# Minibinder substitutions against a DUF1064 domain-containing protein

The binder covers a surface of the DUF1064 domain-containing protein made mostly of strands and loops. It combines aromatic and methionine side chains, two arginines and a loop whose backbone is open to hydrogen bonding.

Target sequence: MRRSKSGGHLALGRLKAGQMNRTEAAYADRLRALEHAGEIQWHRFEGIKLRLADSTFYTPDFAVMAADGVMEMHEVKGFWQDDARAKIKIAAAQYPFRFIAVRVKAKKEGGGWDVEEF

Starting binder sequence: SPEKIVRDAINAAKRAIKGMSPDGKIDMMKEFLDNFNNFSKEEKKLAKKLEKEYIKEVKKEKAAQ

The predicted pose of the binder on its target:
């Protein structure tokens, strides 16, 4: 049986570039609350694309303007993040921005977000 | 505001590349702004305008050195 080339099986329309996954959407809610409270000035999902090397790019999940005027790049970590961690380290060596990885904590761990700075 | 976001991003880029050569500054600024995902057409238009202004300033600075 040949399958249709439509994307219905994979829900490809929901995975287009610029669309947040569930964990990123939850972090966006947190950033929105921080922005409302004045703890950050603004944020933009996938707002900045960084060149790491010729033909090699990294788009952090969020560009964040901190209250102190230093730009930050926040990466929402999923499981098995070795590749993403390498890109963060490479970017942090080239740019004077703060690079921050966040991971959601399970409910049994009390919820919230773990933060790693690079 | 959308204009503030674009201006903040460009100012942050200028600080990030301040120590680079004039050619390096131009190359990096072009890549930084060309990668503005999820910005509106108006935001991208402003970013391109400010990129051109910066490149003029860098070229003037290069000529003075």
């Amino acid at each position: 049986m040949r399958r249709s080339k439509s994307g219905g099986h994979l829900a490809l329309g929901r995975l287009k570039a610029g669309q947040m996954n569930r964990t990123e959407a939850a972090y966006a809610d947190r950033l929105r609350a921080l922005e409302h409270a004045g703890e950050i000035q603004w944020h933009r999902f996938e707002g900045i694309k960084l060149r790491l090397a010729d033909s090699t790019f990294y788009t952090p999940d969020f560009a964040v303007m901190a209250a102190d005027g230093v730009m930050e790049m926040h990466e929402v970590k999923g499981f098995w993040q070795d590749d993403a961690r390498a890109k963060i380290k490479i970017a942090a060596a080239q740019y004077p921005f703060r690079f921050i990885a966040v991971r959601v904590k399970a409910k049994k761990e009390g919820g919230g977000w773990d933060v790693e700075e690079f | 505001s959308p204009e503030k976001i674009v201006r903040d991003a460009i100012n942050a880029a200028k600080r990030a590349i301040k120590g680079m050569s004039p050619d390096g500054k131009i190359d990096m600024m072009k890549e930084f702004l060309d990668n503005f995902n999820n910005f509106s057409k108006e935001e991208k238009k402003l970013a391109k305008k400010l990129e051109k202004e910066y490149i003029k300033e860098v070229k003037k600075e290069k000529a003075a050195q």

All structures and binding effects described here are computed rather than measured.

## 1. M28Y and E43M

Together, M28Y and E43M rank far lower than the starting design. Originally, binder M28 in helix 2 rests against target Y95, and binder E43 in helix 3 forms a salt bridge with target R44. Tyrosine adds bulk and methionine removes a charge, but the variant cannot be placed reliably, and neither substitution can be blamed alone.

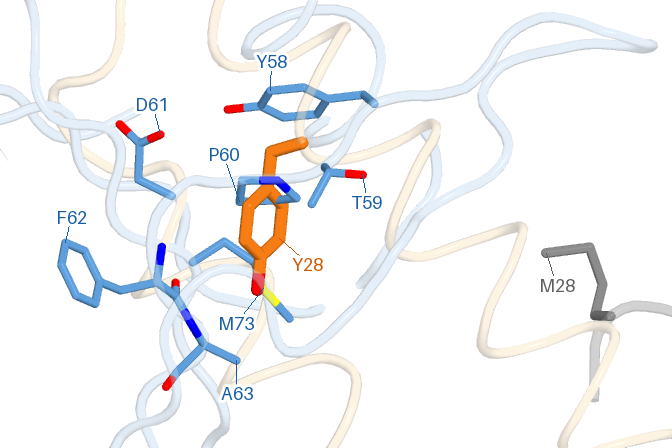
M28Y overlaid on the earlier pose, with the old side chain gray, the new one orange and target residues, including Y58, P60 and F62, blue. These views use one predicted model apiece and draw its polar contacts as dashes; some don't hold up in repeat predictions, and the text doesn't count them.

## 2. F39L

F39L is expected to reduce affinity. In the starting design, F39 in the binder's loop lies against target R44 and G47. Leucine may cover this patch less well than a flat ring, although its modelled position is too uncertain to tell.

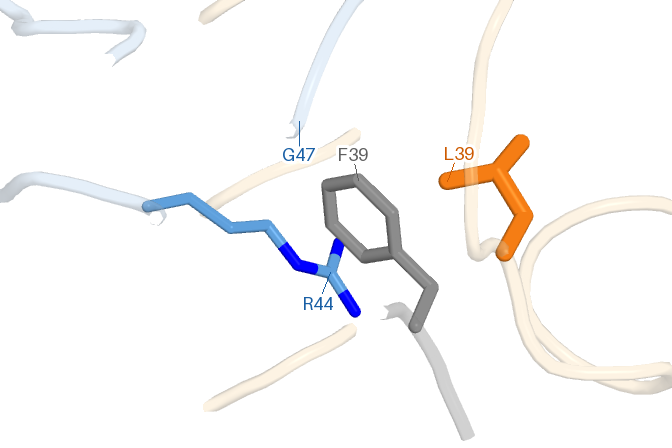
F39L beside target R44 and G47.

## 3. N35E

N35E comes out behind the starting design in the prediction. Binder N35, in helix 2, touches target K49 and hydrogen bonds to its backbone. A longer, charged side chain may fit poorly where the two main chains meet, but there is no dependable structure of the variant complex.

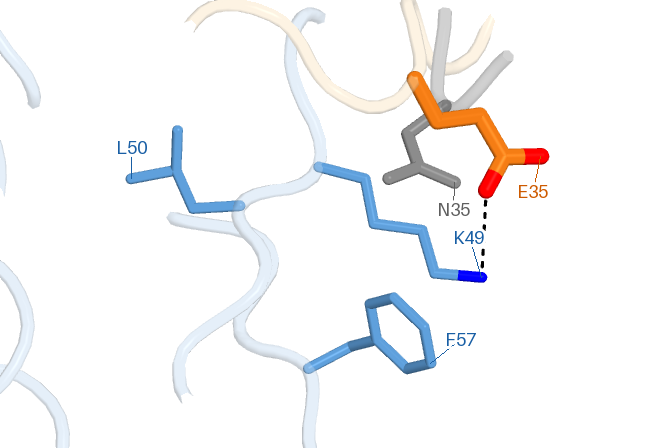
N35E with target K49, L50 and F57.

## 4. I5Q

I5Q is expected to enhance affinity greatly and becomes the running best. Like isoleucine, glutamine at this helix 1 position leans on target W42, and its amide adds a hydrogen bond to target R44. Elsewhere, binder N37 gains contact with target I48 and K49, and binder N38 gains a backbone bond to target E46, while binder A12 leaves target M71. The benefit may therefore reflect a better seated loop more than the new glutamine bond.

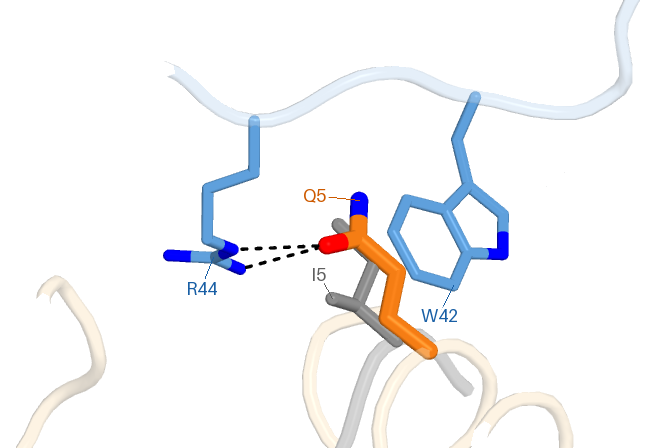
I5Q next to target W42 and R44.

## 5. N37T

N37T is computed to be strongly unfavorable. In the binder's loop, threonine keeps asparagine's bonds to the backbone of target E46 and G47 and its contact with target K49, but no longer reaches target I48. Binder N38 also loses its backbone bond to target E46. The branched side chain may keep the two loops from fitting closely.

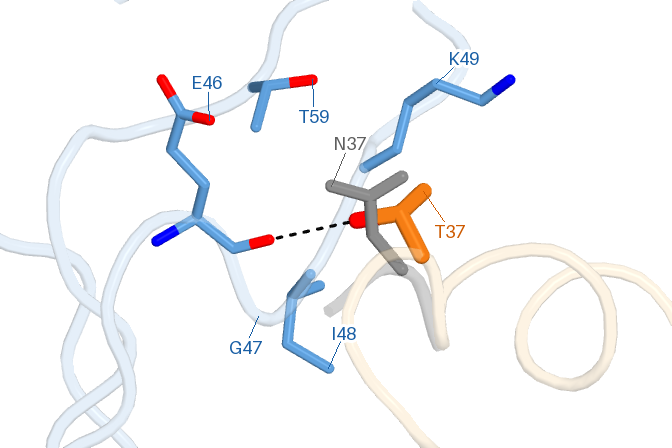
N37T along target residues E46 to K49.

## 6. Q5Y and F32I

The design carrying Q5Y and F32I ranks far lower than the running best. Tyrosine still touches target W42 and hydrogen bonds to target R44. In helix 2, binder F32 spans target I48 and F97, whereas isoleucine reaches only F97. The bond from binder K4 to target Q41 also disappears. Reduced hydrophobic coverage is a plausible cause, but the two effects cannot be separated.

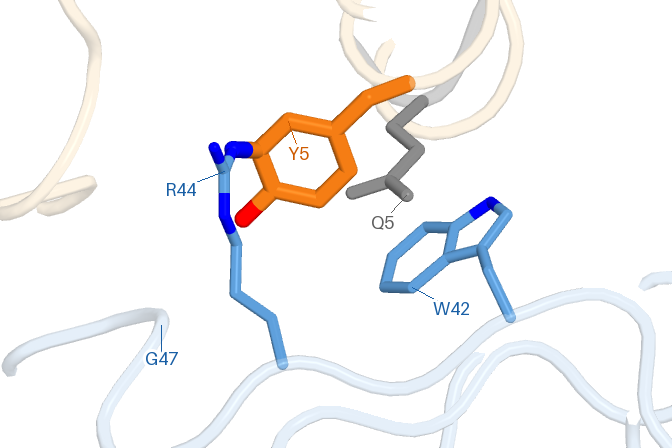
Q5Y with target W42, R44 and G47.

## 7. E43W

E43W is expected to reduce affinity sharply. The binder's glutamate pairs with target R44, while tryptophan finds no lasting partner on the target. Binder K4, D8 and N38 each lose a contact too, which suggests that the salt bridge helps position the wider interface.

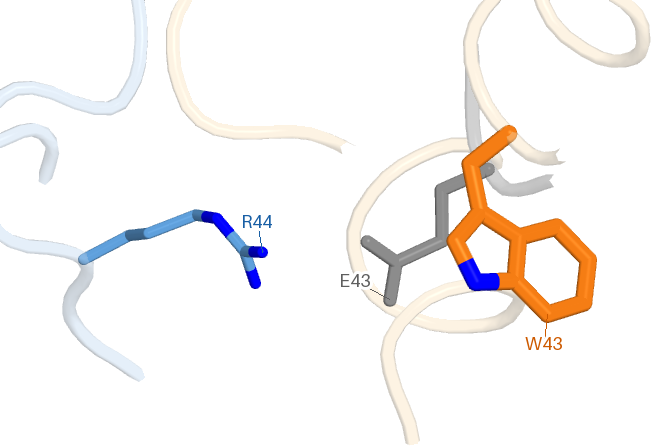
E43W near target R44.

## 8. K4N and F39E

K4N with F39E falls far behind in the prediction. In helix 1, the shorter asparagine loses lysine's hydrogen bond to target Q41. Glutamate only grazes target R44, where binder F39 covers both R44 and G47. An opposite charge may be a poor replacement for ring packing, though either substitution could account for the decline.

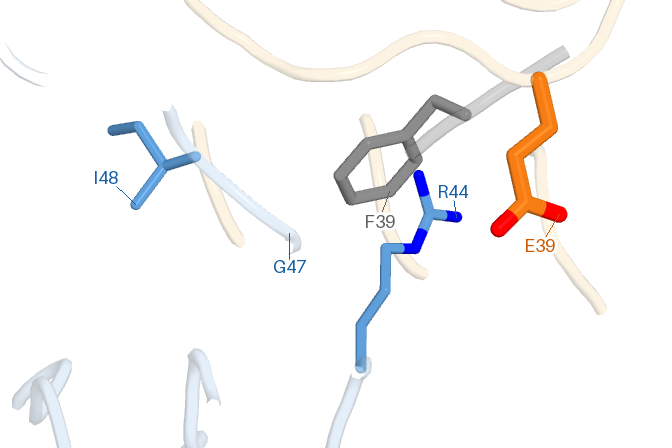
F39E with target R44, G47 and I48.

## 9. N38F

N38F ranks much lower than the running best. Binder N38 ties the loop to target R44, F45 and E46 through hydrogen bonds, whereas phenylalanine makes only glancing contacts. Neighboring binder N37 loses its bonds to target E46 and G47 as well. The site appears to need a compact polar group that can satisfy the target's backbone.

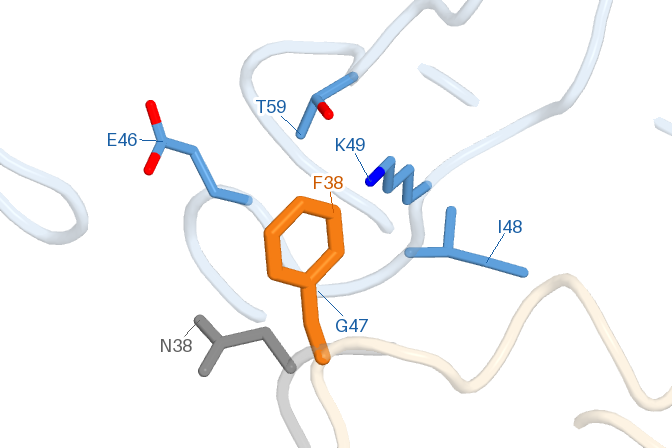
N38F near target E46 to K49 and T59, with the old binder overlaid on the new pose.

## 10. A16F

A16F is computed to be highly unfavorable. In helix 1, alanine touches target P96, and phenylalanine extends to target V70, M71 and F97 too. Further along the helix, however, binder K4 and D8 lose their hydrogen bonds, and D8 approaches the like-charged target E35. The ring probably gains its contacts by displacing the helix.

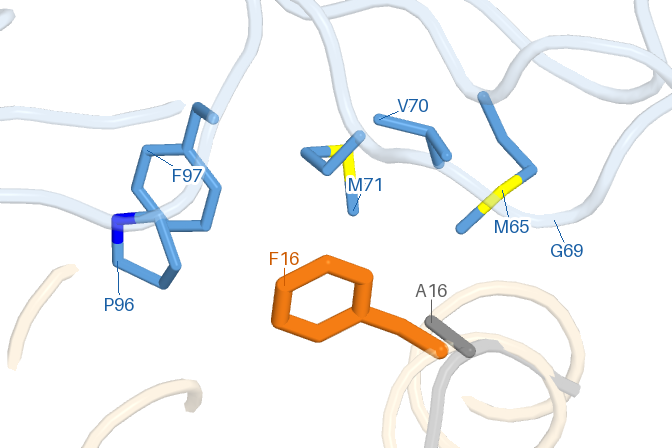
A16F among target V70, M71, P96 and F97, with the old binder overlaid on the new pose.

## 11. N35S and N37F

Combining N35S and N37F is expected to reduce affinity substantially. Serine keeps the backbone bond to target K49 and adds hydrogen bonds to target R51 and Y95. Phenylalanine lies against target K49 and F57, giving up asparagine's contacts with target E46, G47 and I48. The loop may be pulled out of place, but this design alone cannot assign the cause.

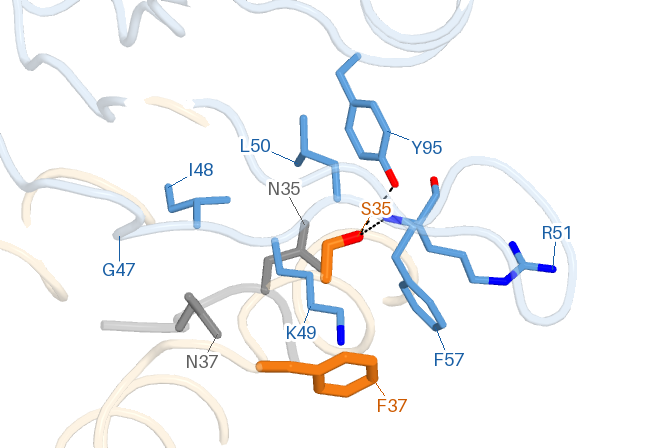
N35S and N37F with target residues including K49, R51, F57 and Y95.

## 12. N35S

On its own, N35S comes out ahead in the prediction and joins I5Q in the running best. Serine retains the backbone bond to target K49 while shedding asparagine's packing against target K49 and L50. Binder A9 and F32 now reach target M71, and binder A12 meets target M65, so a smaller residue may let the helices settle closer. The comparison also points to N37F as the liability in design 11.

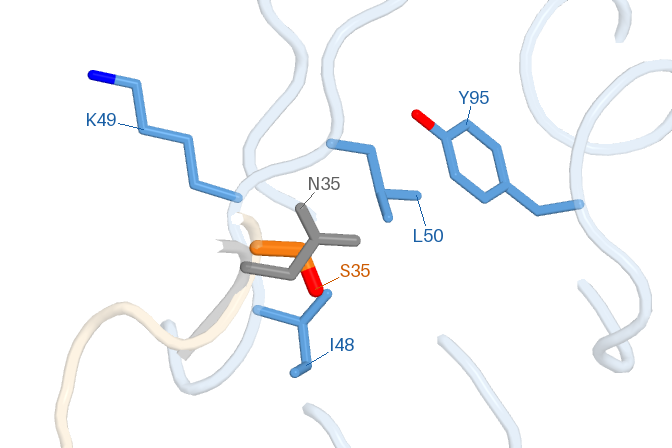
N35S beside target I48, K49, L50 and Y95.

## 13. D8I

D8I ranks far lower than the running best. In helix 1, isoleucine preserves aspartate's packing against target W42 and M65, but cannot accept a hydrogen bond from the tryptophan's ring NH. Binder K4 also loses target Q41. Hydrophobic contact alone seems insufficient here.

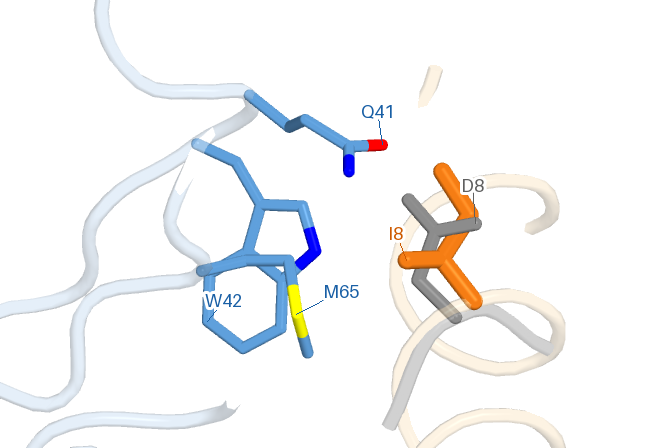
D8I with target Q41, W42 and M65.

## 14. L33V and N37W

L33V with N37W is computed to be favorable, and both carry into the running best. Neither leucine nor valine at position 33, in helix 2, makes a persistent target contact. Tryptophan trades asparagine's hydrogen bond to target E46 for packing against it, while keeping the backbone bond to target G47 and contact with target I48 and K49. Broad coverage of this loop may explain the gain, although an indirect contribution from L33V remains possible.

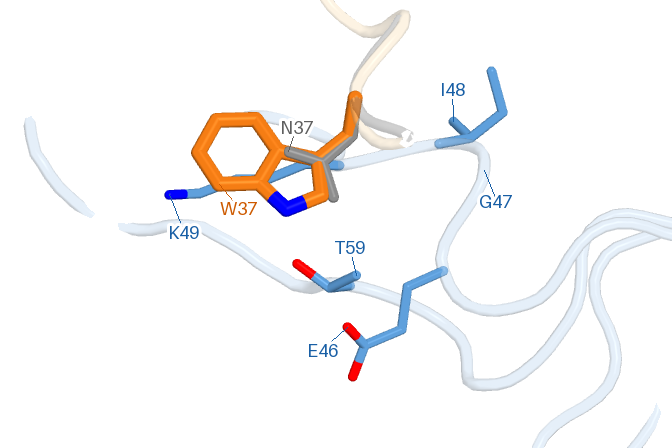
N37W along target residues E46 to K49.

## 15. Q5L

Q5L leaves predicted affinity about the same and is not kept. Leucine maintains contact with target W42 but lacks glutamine's hydrogen bond to target R44. That bond thus appears dispensable, at least in this background.

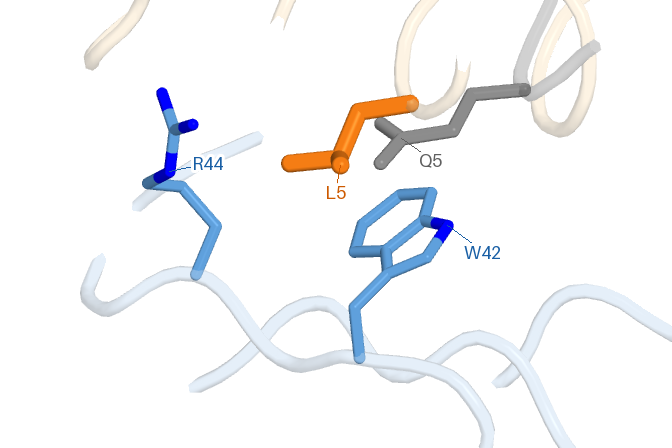
Q5L next to target W42 and R44.

## 16. R15K

R15K ranks about level with the running best, which stays unchanged. From helix 1, arginine hydrogen bonds to the backbone of target G69, whereas lysine makes no stable contact. The bond probably contributes little.

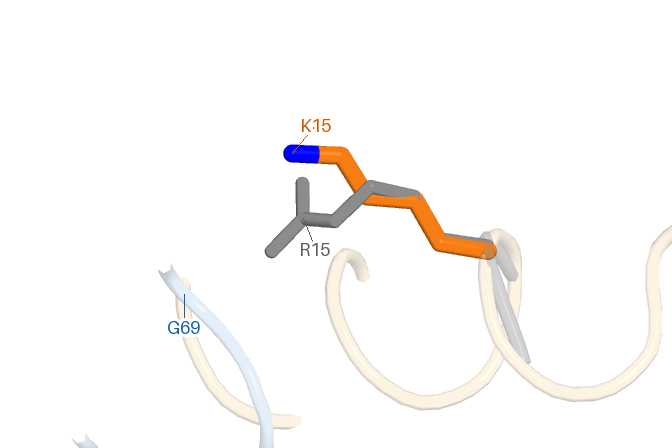
R15K near target G69.

## The best design and what the target favors

The overall best is design 14, which carries I5Q, L33V, N35S and N37W. It ranks far higher than the start, and its interface is predicted with confidence.

Final binder sequence: SPEKQVRDAINAAKRAIKGMSPDGKIDMMKEFVDSFWNFSKEEKKLAKKLEKEYIKEVKKEKAAQ

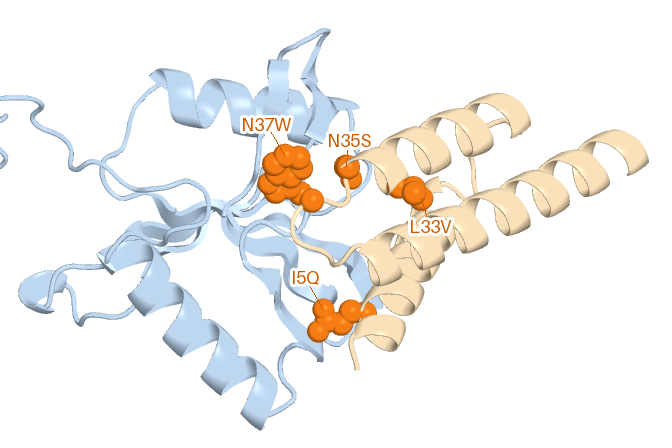
The final complex, with the target pale blue, the binder pale orange and side chains that differ from the start as orange spheres.

The predictions favor a binder that follows the target's backbone closely from R44 to K49. On the binder, this means a small serine at 35, a hydrogen-bonding asparagine at 38 and an aromatic ring at 39. Position 37 does best when it holds both target G47 and I48, as asparagine does and as tryptophan does alongside L33V.

They also favor acidic side chains at binder positions 8 and 43, facing target W42 and R44 respectively, and glutamine or leucine at binder position 5. Binder M28 and F32 supply hydrophobic contact around target Y95 to F97, though neither is tested alone.

On the binder, the predictions argue against a bulky ring at 16, glutamate at 35, threonine or phenylalanine at 37, and hydrophobic replacements for the polar side chains at 8, 38 and 43.